Researcher: The target is bacterial mercuric reductase: MIESEVLTVTGMKCGGCETNVKTKLDAIEGVVSVEASFKANEVKVEFDTEKTSLDDIIDTITGAGFTVI

The starting antibody Fv, numbered sequentially along each chain, is: VH: QITLKESGPTLVKPTQTLTLTCTFSGFSLSDVDIFLSWIRQPPGKALEWLALIGAGEIKFNNPSLKSRLTVTKDTSKNQVVLTMTNMDPVDTATYYCARALTGTAFDYWGQGTLVTVSS VL: DIQMTQSPSSLSTSVGDRVTITCRASQGVDDEFAWYQQKPGKAPKLLIYEASSLESGVASRFSGSGSGTDFTFTISSLQPEDVATYFCQQSWDIPDTFGQGTKLEIK

Here is the predicted structure of the unmutated complex.
């Protein structure tokens, strides 16, 4: 089952931060797509709920040093 | 009006810990699009970025100095504090605090404070 | 770290001349690139951000161009007050890094 979520993510000051988030989320099994915008403070993610969870996705973002509101 | 000002000792001895305070006005570090950095410039040399602090718990240190640096803030006082351990004469530099908005450059700088590390 | 190579290291030219300074990043930084002016004993002053955008209050004789790895800063007609050191900076990735500077003088 594919779920789509838009997260408010702060602390991404630059394009390199954006790429870091995309790379780390793309590495999670079950993540189908990732879009990140440091200018909009947003991360959009589609994921398979049978393989991963929103909590795993959020933990990955906060583990990279960013804040999810 | 946006201002930043560095304060702290101007002379420290080798091995001592440096503590600098940046006092700012005209903006808040509760704003998720504002980042405050510490940047230093040794005499006659290029600027070196040290660390940044932002809203909430956002902090990043220069990896080359990471174990020596601590940055904290007191948003009620509009202050950011840099602590740098084990000072050495090569750390002699003018230390600046500067702000940047997300995706932009450092638009406001403090005047800088020269810190000399000498026995 | 992204290395910034700035050229020339110093330049001496005449009032009214066009000045060109270049900077190369060791990897792509899109347009997350800035130029600063610094006079002796003063903090840097932001001139150009996002590679080509003029900062508010900065004279229009200053301009920037480029993207990716190769960036150019231009003063269209040098004025006496433009004697300073000029730096490039990338803000694509942490740590932010700065060029070594170009010292600009008038003959």

Modeller: However plausible, all structures and binding effects here are predictions, not measurements.

Researcher: Could heavy V32I cost the binder some of its grip?

Modeller: No, the predicted grip stays about the same. Valine rests against target Thr10, and the longer isoleucine also reaches target Asn41, without evident benefit. Valine stays.

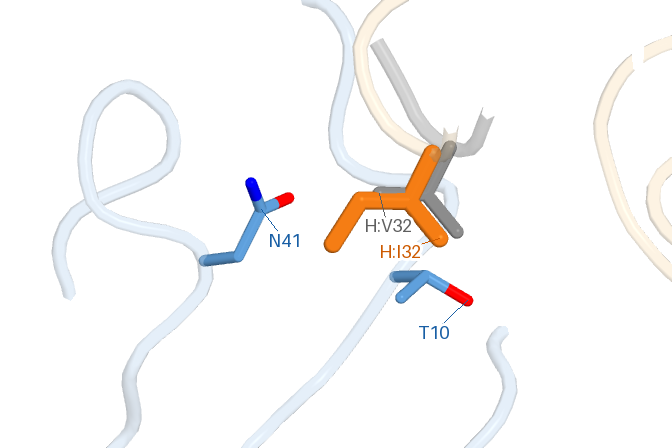
Heavy V32I beside target Thr10 and Asn41, with the old side chain gray, the new one orange and target residues blue. Each close-up shows one of several predicted models, with close polar atoms joined by dashes; the text counts only contacts that most of the models share.

Researcher: What happens to binding with heavy L52D?

Modeller: Predicted binding gets weaker. Leucine lies against target Lys13, and with aspartate no reliable pose emerges. The short carboxylate may sacrifice nonpolar contact without reaching the lysine's charge.

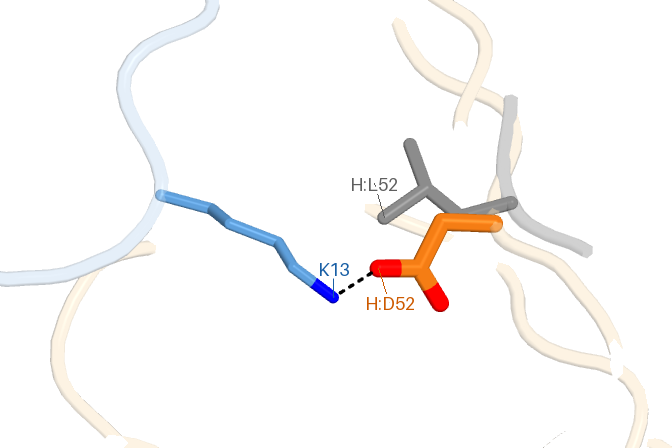
Heavy L52D beside target Lys13.

Researcher: Briefly: heavy T102L with light E32W, S91D and D96A, and binding?

Modeller: Greatly impaired, in the prediction. The mutations remove light Asp96, which salt-bridges target Lys13, and light Glu32, which hydrogen-bonds to the target Gly15 backbone. Those losses may matter, but the variant's placement is uncertain and no mutation is isolated.

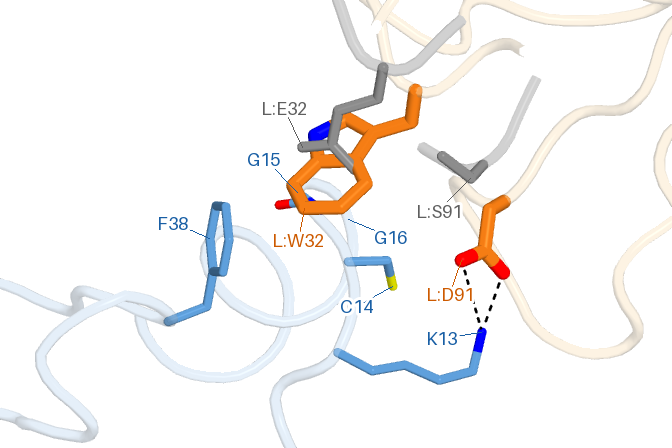
Light E32W and S91D near target Lys13, Cys14, Gly15 and Phe38.

Researcher: Does heavy L52E with light E32V, S91E and W92Q impair binding?

Modeller: Yes, predicted binding suffers badly. Light Trp92 originally covers target Gly15 and Gly16, whose lack of side chains lets a flat ring approach closely. Glutamine may cover them poorly, though there is no dependable pose to check.

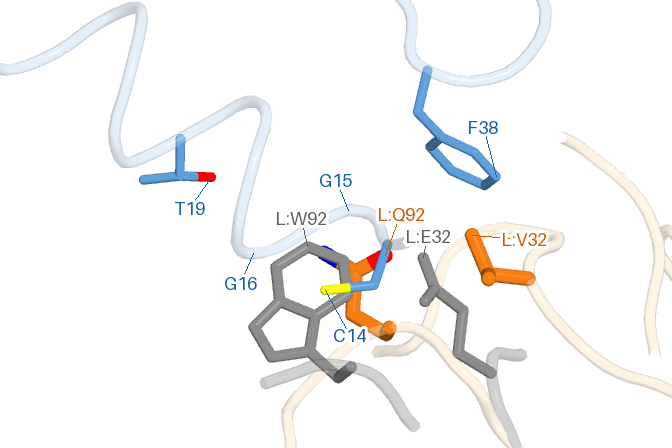
Light W92Q and E32V near target Cys14, Gly15 and Gly16.

Researcher: Any binding benefit from heavy D31N and T104Q?

Modeller: No predicted benefit, and no real harm. Neither position keeps contact with the target before or after, and the starting sequence remains the working design.

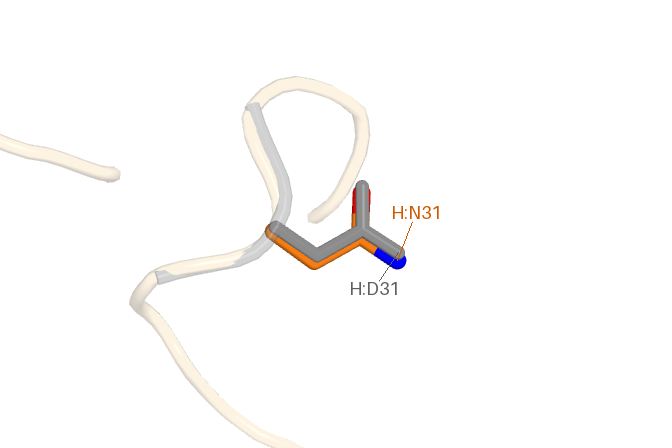
Heavy D31N, with no target residue close enough to draw.

Researcher: How do heavy T102A and G103N with light W92S and I94V alter the interaction?

Modeller: The modelled interaction is greatly diminished. Heavy Thr102 and light Ile94 originally touch target Lys13, while heavy Gly103 bonds to its backbone. Shrinking those side chains and light Trp92 may loosen the fit, but the new arrangement is unresolved.

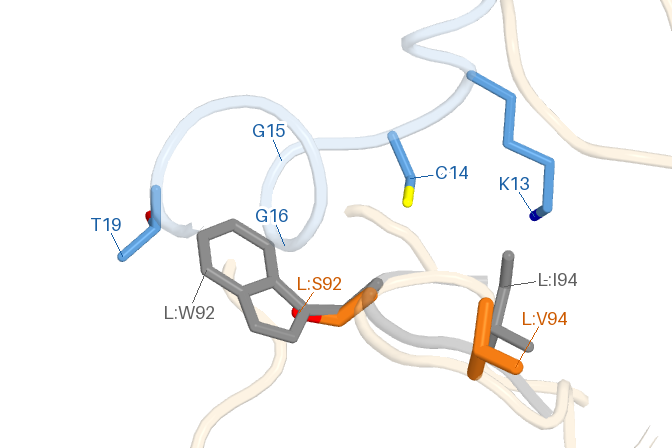
Light W92S and I94V, overlaid on the earlier pose, near target Lys13, Gly15 and Gly16.

Researcher: Could heavy F60W, A100D and T102K with light S91D cost some grip?

Modeller: No, the predicted grip tightens, and this becomes the working design. Heavy Ala100 has no steady contact and light Ser91 only grazes the target, whereas both aspartates salt-bridge target Lys13. Heavy Lys102 gives up threonine's contact with that lysine, lies along target Phe38 and Lys39, and hydrogen-bonds to target Asn41 and the Phe38 backbone. Heavy Trp60 keeps phenylalanine's contact with target Phe66.

Elsewhere, light Glu50 pairs with target Lys39 and light Glu32 meets target Phe38, while heavy Gly103 loses its backbone bond. Better charge matching plausibly helps, but the credit belongs to the whole set.

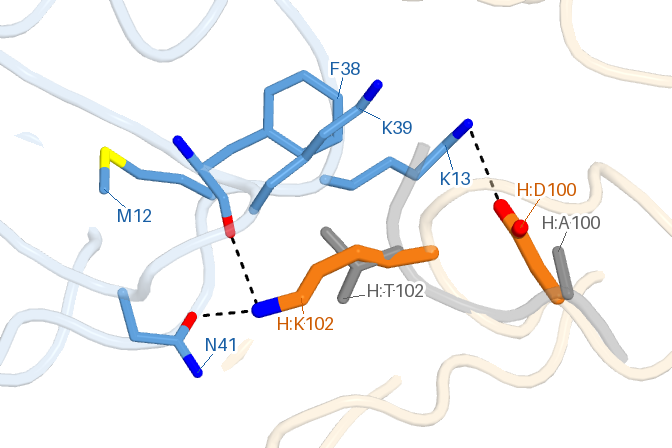
Heavy T102K and A100D near target Lys13, Phe38, Lys39 and Asn41.

Researcher: What happens if we go with heavy T104V?

Modeller: Predicted binding improves, and valine is carried forward. A methyl replaces a hydroxyl, but neither residue steadily touches the target, so contacts don't explain the gain.

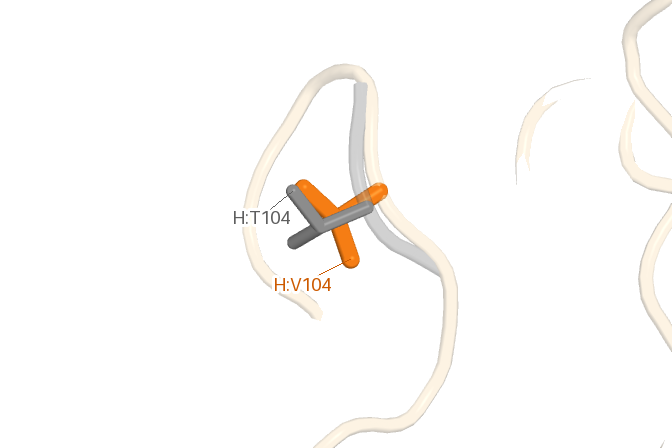
Heavy T104V, with no target residue close enough to draw.

Researcher: Briefly, the effect of heavy L52E and I58H with light E32L and I94E?

Modeller: Much weaker predicted binding. Heavy Glu52 gains a salt bridge to target Lys13, but heavy His58 and Trp60 lose target Phe66, and light Leu32 cannot make glutamate's bond to target Gly15. The extra charge pairing apparently cannot offset those losses.

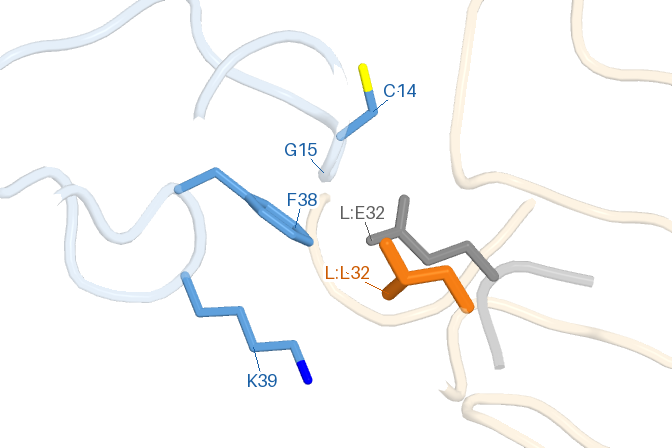
Light E32L near target Cys14, Gly15 and Phe38.

Researcher: Do heavy D33E, W60Q and K102Q with light D91G impair binding?

Modeller: Yes, severely, as modelled. Heavy Glu33 loses aspartate's hydrogen bond to target Asn41, heavy Gln60 leaves target Phe66, and light Gly91 cannot salt-bridge target Lys13. Heavy Gln102 still bonds to target Phe38 and Asn41, which seems insufficient.

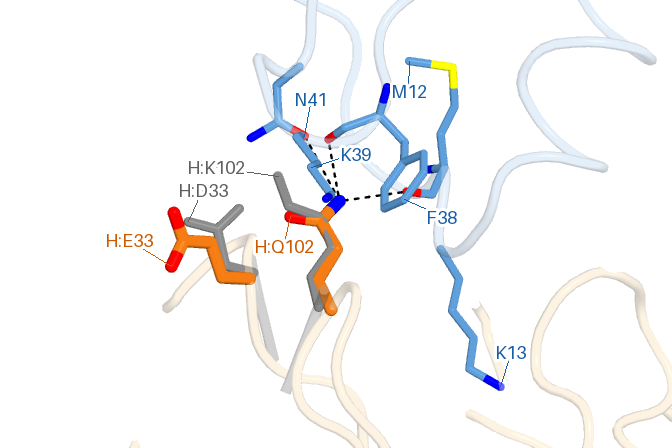
Heavy K102Q and D33E near target Met12, Phe38 and Asn41.

Researcher: Any benefit from light E32K and D91Y?

Modeller: None, they are a large predicted liability. Tyrosine forfeits the salt bridge to target Lys13. Lysine drops the bond to target Gly15 and brings positive charge near target Lys39, which heavy Lys102 no longer holds. Repulsion probably contributes.

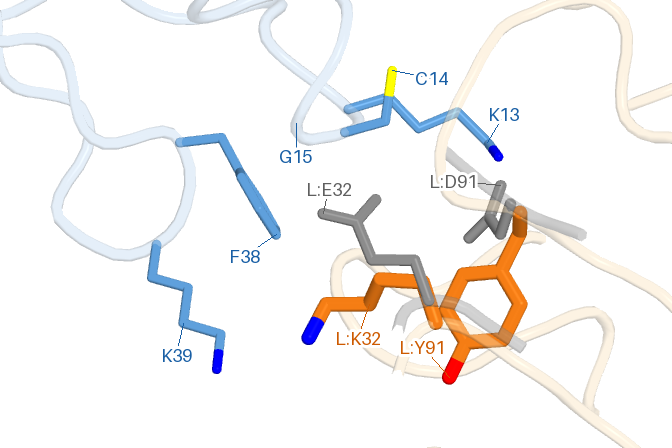
Light E32K and D91Y near target Lys13, Gly15 and Lys39.

Researcher: State how heavy I58L with light D96N alters the interaction.

Modeller: The predicted interaction is diminished. Leucine, branched differently from isoleucine, keeps target Gly11 but misses Phe66. Neutral asparagine turns the salt bridge with target Lys13 into a hydrogen bond. Either change could be responsible.

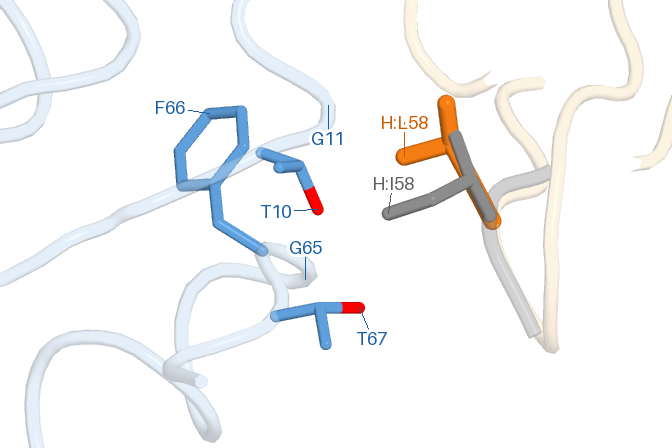
Heavy I58L near target Gly11 and Phe66.

Researcher: Could heavy F35H and G103V with light E32L and D93K cost some grip?

Modeller: Yes, the predicted grip loosens sharply, leaving no trustworthy pose. In the working design, heavy Phe35 sits against target Gly11 and Lys13, and light Glu32 bonds to target Gly15. A more polar ring and a lost carboxylate may undermine those contacts.

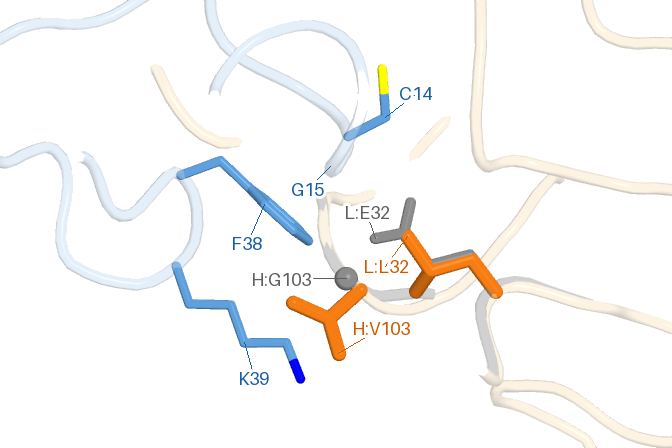
Light E32L and heavy G103V, overlaid on the earlier pose, near target Cys14, Gly15 and Phe38.

Researcher: What happens to binding with light S53T and P95Q?

Modeller: It is predicted to improve greatly, and both join the working design. Neither position has a steady target contact before or after. Replacing proline might let the loop bearing light Asp91, Trp92 and Asp96 settle better, but that is conjecture, and neither mutation appears alone.

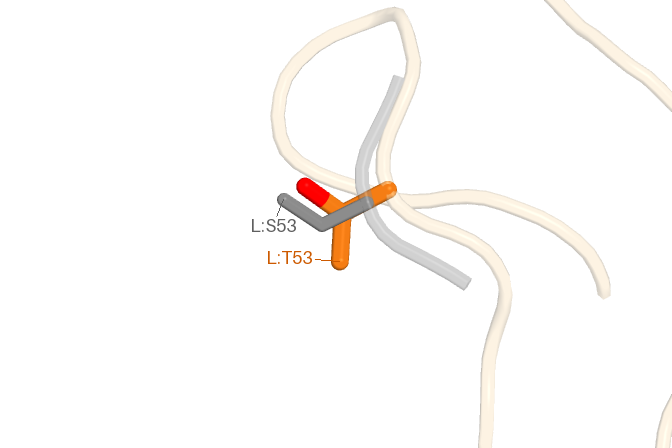
Light S53T, with no target residue close enough to draw.

Researcher: Briefly: heavy F35T and I58H with light D91W and W92P, and binding?

Modeller: Predicted to be far weaker, with no clear placement. The variant removes the ring against target Gly11, an acid paired with target Lys13, and the tryptophan now covering target Gly15, Gly16 and Thr19. Proline might also distort the loop.

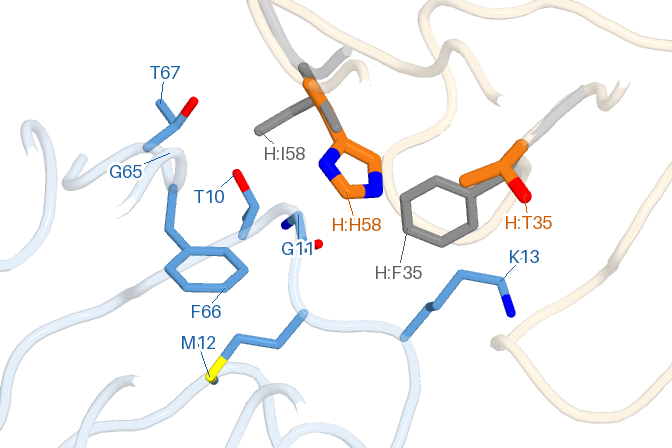
Heavy I58H and F35T, overlaid on the earlier pose, near target Gly11, Lys13 and Phe66.

Researcher: Do heavy V32N and K102W with light E32Q and W92H impair binding?

Modeller: Yes, computed binding falls steeply. Bulky tryptophan may be unable to follow heavy Lys102 along target Phe38, Lys39 and Asn41, and histidine offers less surface than light Trp92. Without a reliable pose, the cause stays open.

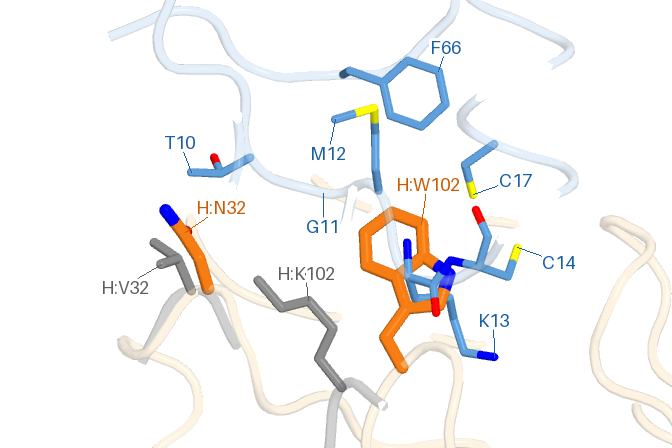
Heavy K102W and V32N, overlaid on the earlier pose, near target Thr10, Met12 and Lys13.

Researcher: Any benefit from heavy F35L and D100Y?

Modeller: None, the pair is a predicted liability. Leucine keeps target Lys13 but loses Gly11, and tyrosine touches that lysine without aspartate's salt bridge. Heavy Asp33 also releases target Asn41, and heavy Lys102 releases target Lys39, suggesting a wider shift.

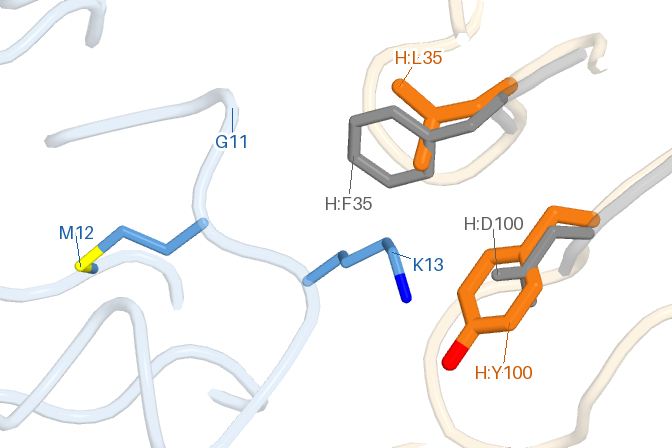
Heavy F35L and D100Y near target Gly11, Met12 and Lys13.

Researcher: How does heavy D33T with light E32D alter the interaction?

Modeller: The computed interaction is greatly diminished. Threonine loses the hydrogen bond to target Asn41. Light Asp32 merely brushes target Gly15, whereas glutamate bonds to it and touches target Cys14 and Phe38. The charge there is unchanged, so reach seems to matter.

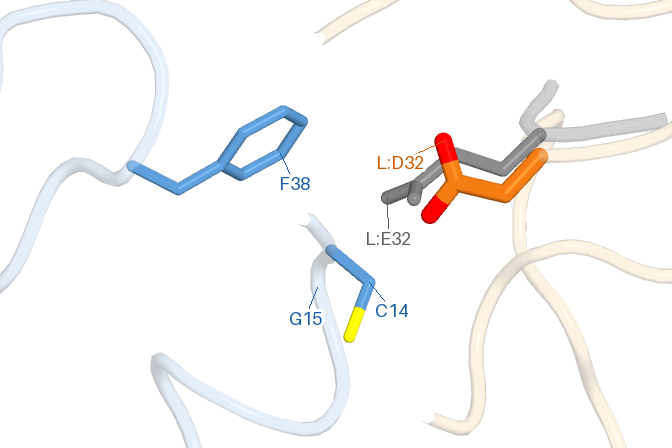
Light E32D near target Cys14, Gly15 and Phe38.

Researcher: Which design is best overall?

Modeller: The one carrying heavy F60W, A100D, T102K and T104V with light S53T, S91D and P95Q. Its interface is confidently modelled, and its predicted binding is far better than at the start: VH: QITLKESGPTLVKPTQTLTLTCTFSGFSLSDVDIFLSWIRQPPGKALEWLALIGAGEIKWNNPSLKSRLTVTKDTSKNQVVLTMTNMDPVDTATYYCARDLKGVAFDYWGQGTLVTVSS VL: DIQMTQSPSSLSTSVGDRVTITCRASQGVDDEFAWYQQKPGKAPKLLIYEASTLESGVASRFSGSGSGTDFTFTISSLQPEDVATYFCQQDWDIQDTFGQGTKLEIK

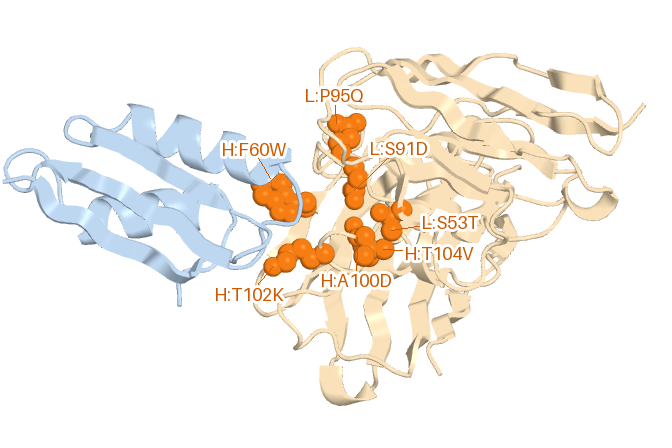
The final complex, target pale blue and binder pale orange, with side chains that differ from the start as orange spheres.

Researcher: What does this target want from a binder?

Modeller: The predictions favor surrounding target Lys13 with acids, namely heavy Asp100 and light Asp91 and Asp96, and with nonpolar walls from heavy Phe35, heavy Leu52 and light Ile94. They favor hydrophobic heavy Ile58 and Trp60 against target Phe66, and the broad ring of light Trp92 over target Gly15 and Gly16. Polar partners need suitable reach: light Glu32 to target Gly15, heavy Asp33 to target Asn41, light Glu50 to target Lys39, and heavy Lys102 to the target backbone at Phe38 and Lys39. Positions without direct contact can matter too.

Most mutations come in groups, so individual roles are inferred. Still, the predictions disfavor removing the acids around target Lys13, trading its nonpolar walls for more charge, shrinking the aromatic contacts, or making light Glu32 shorter or positive.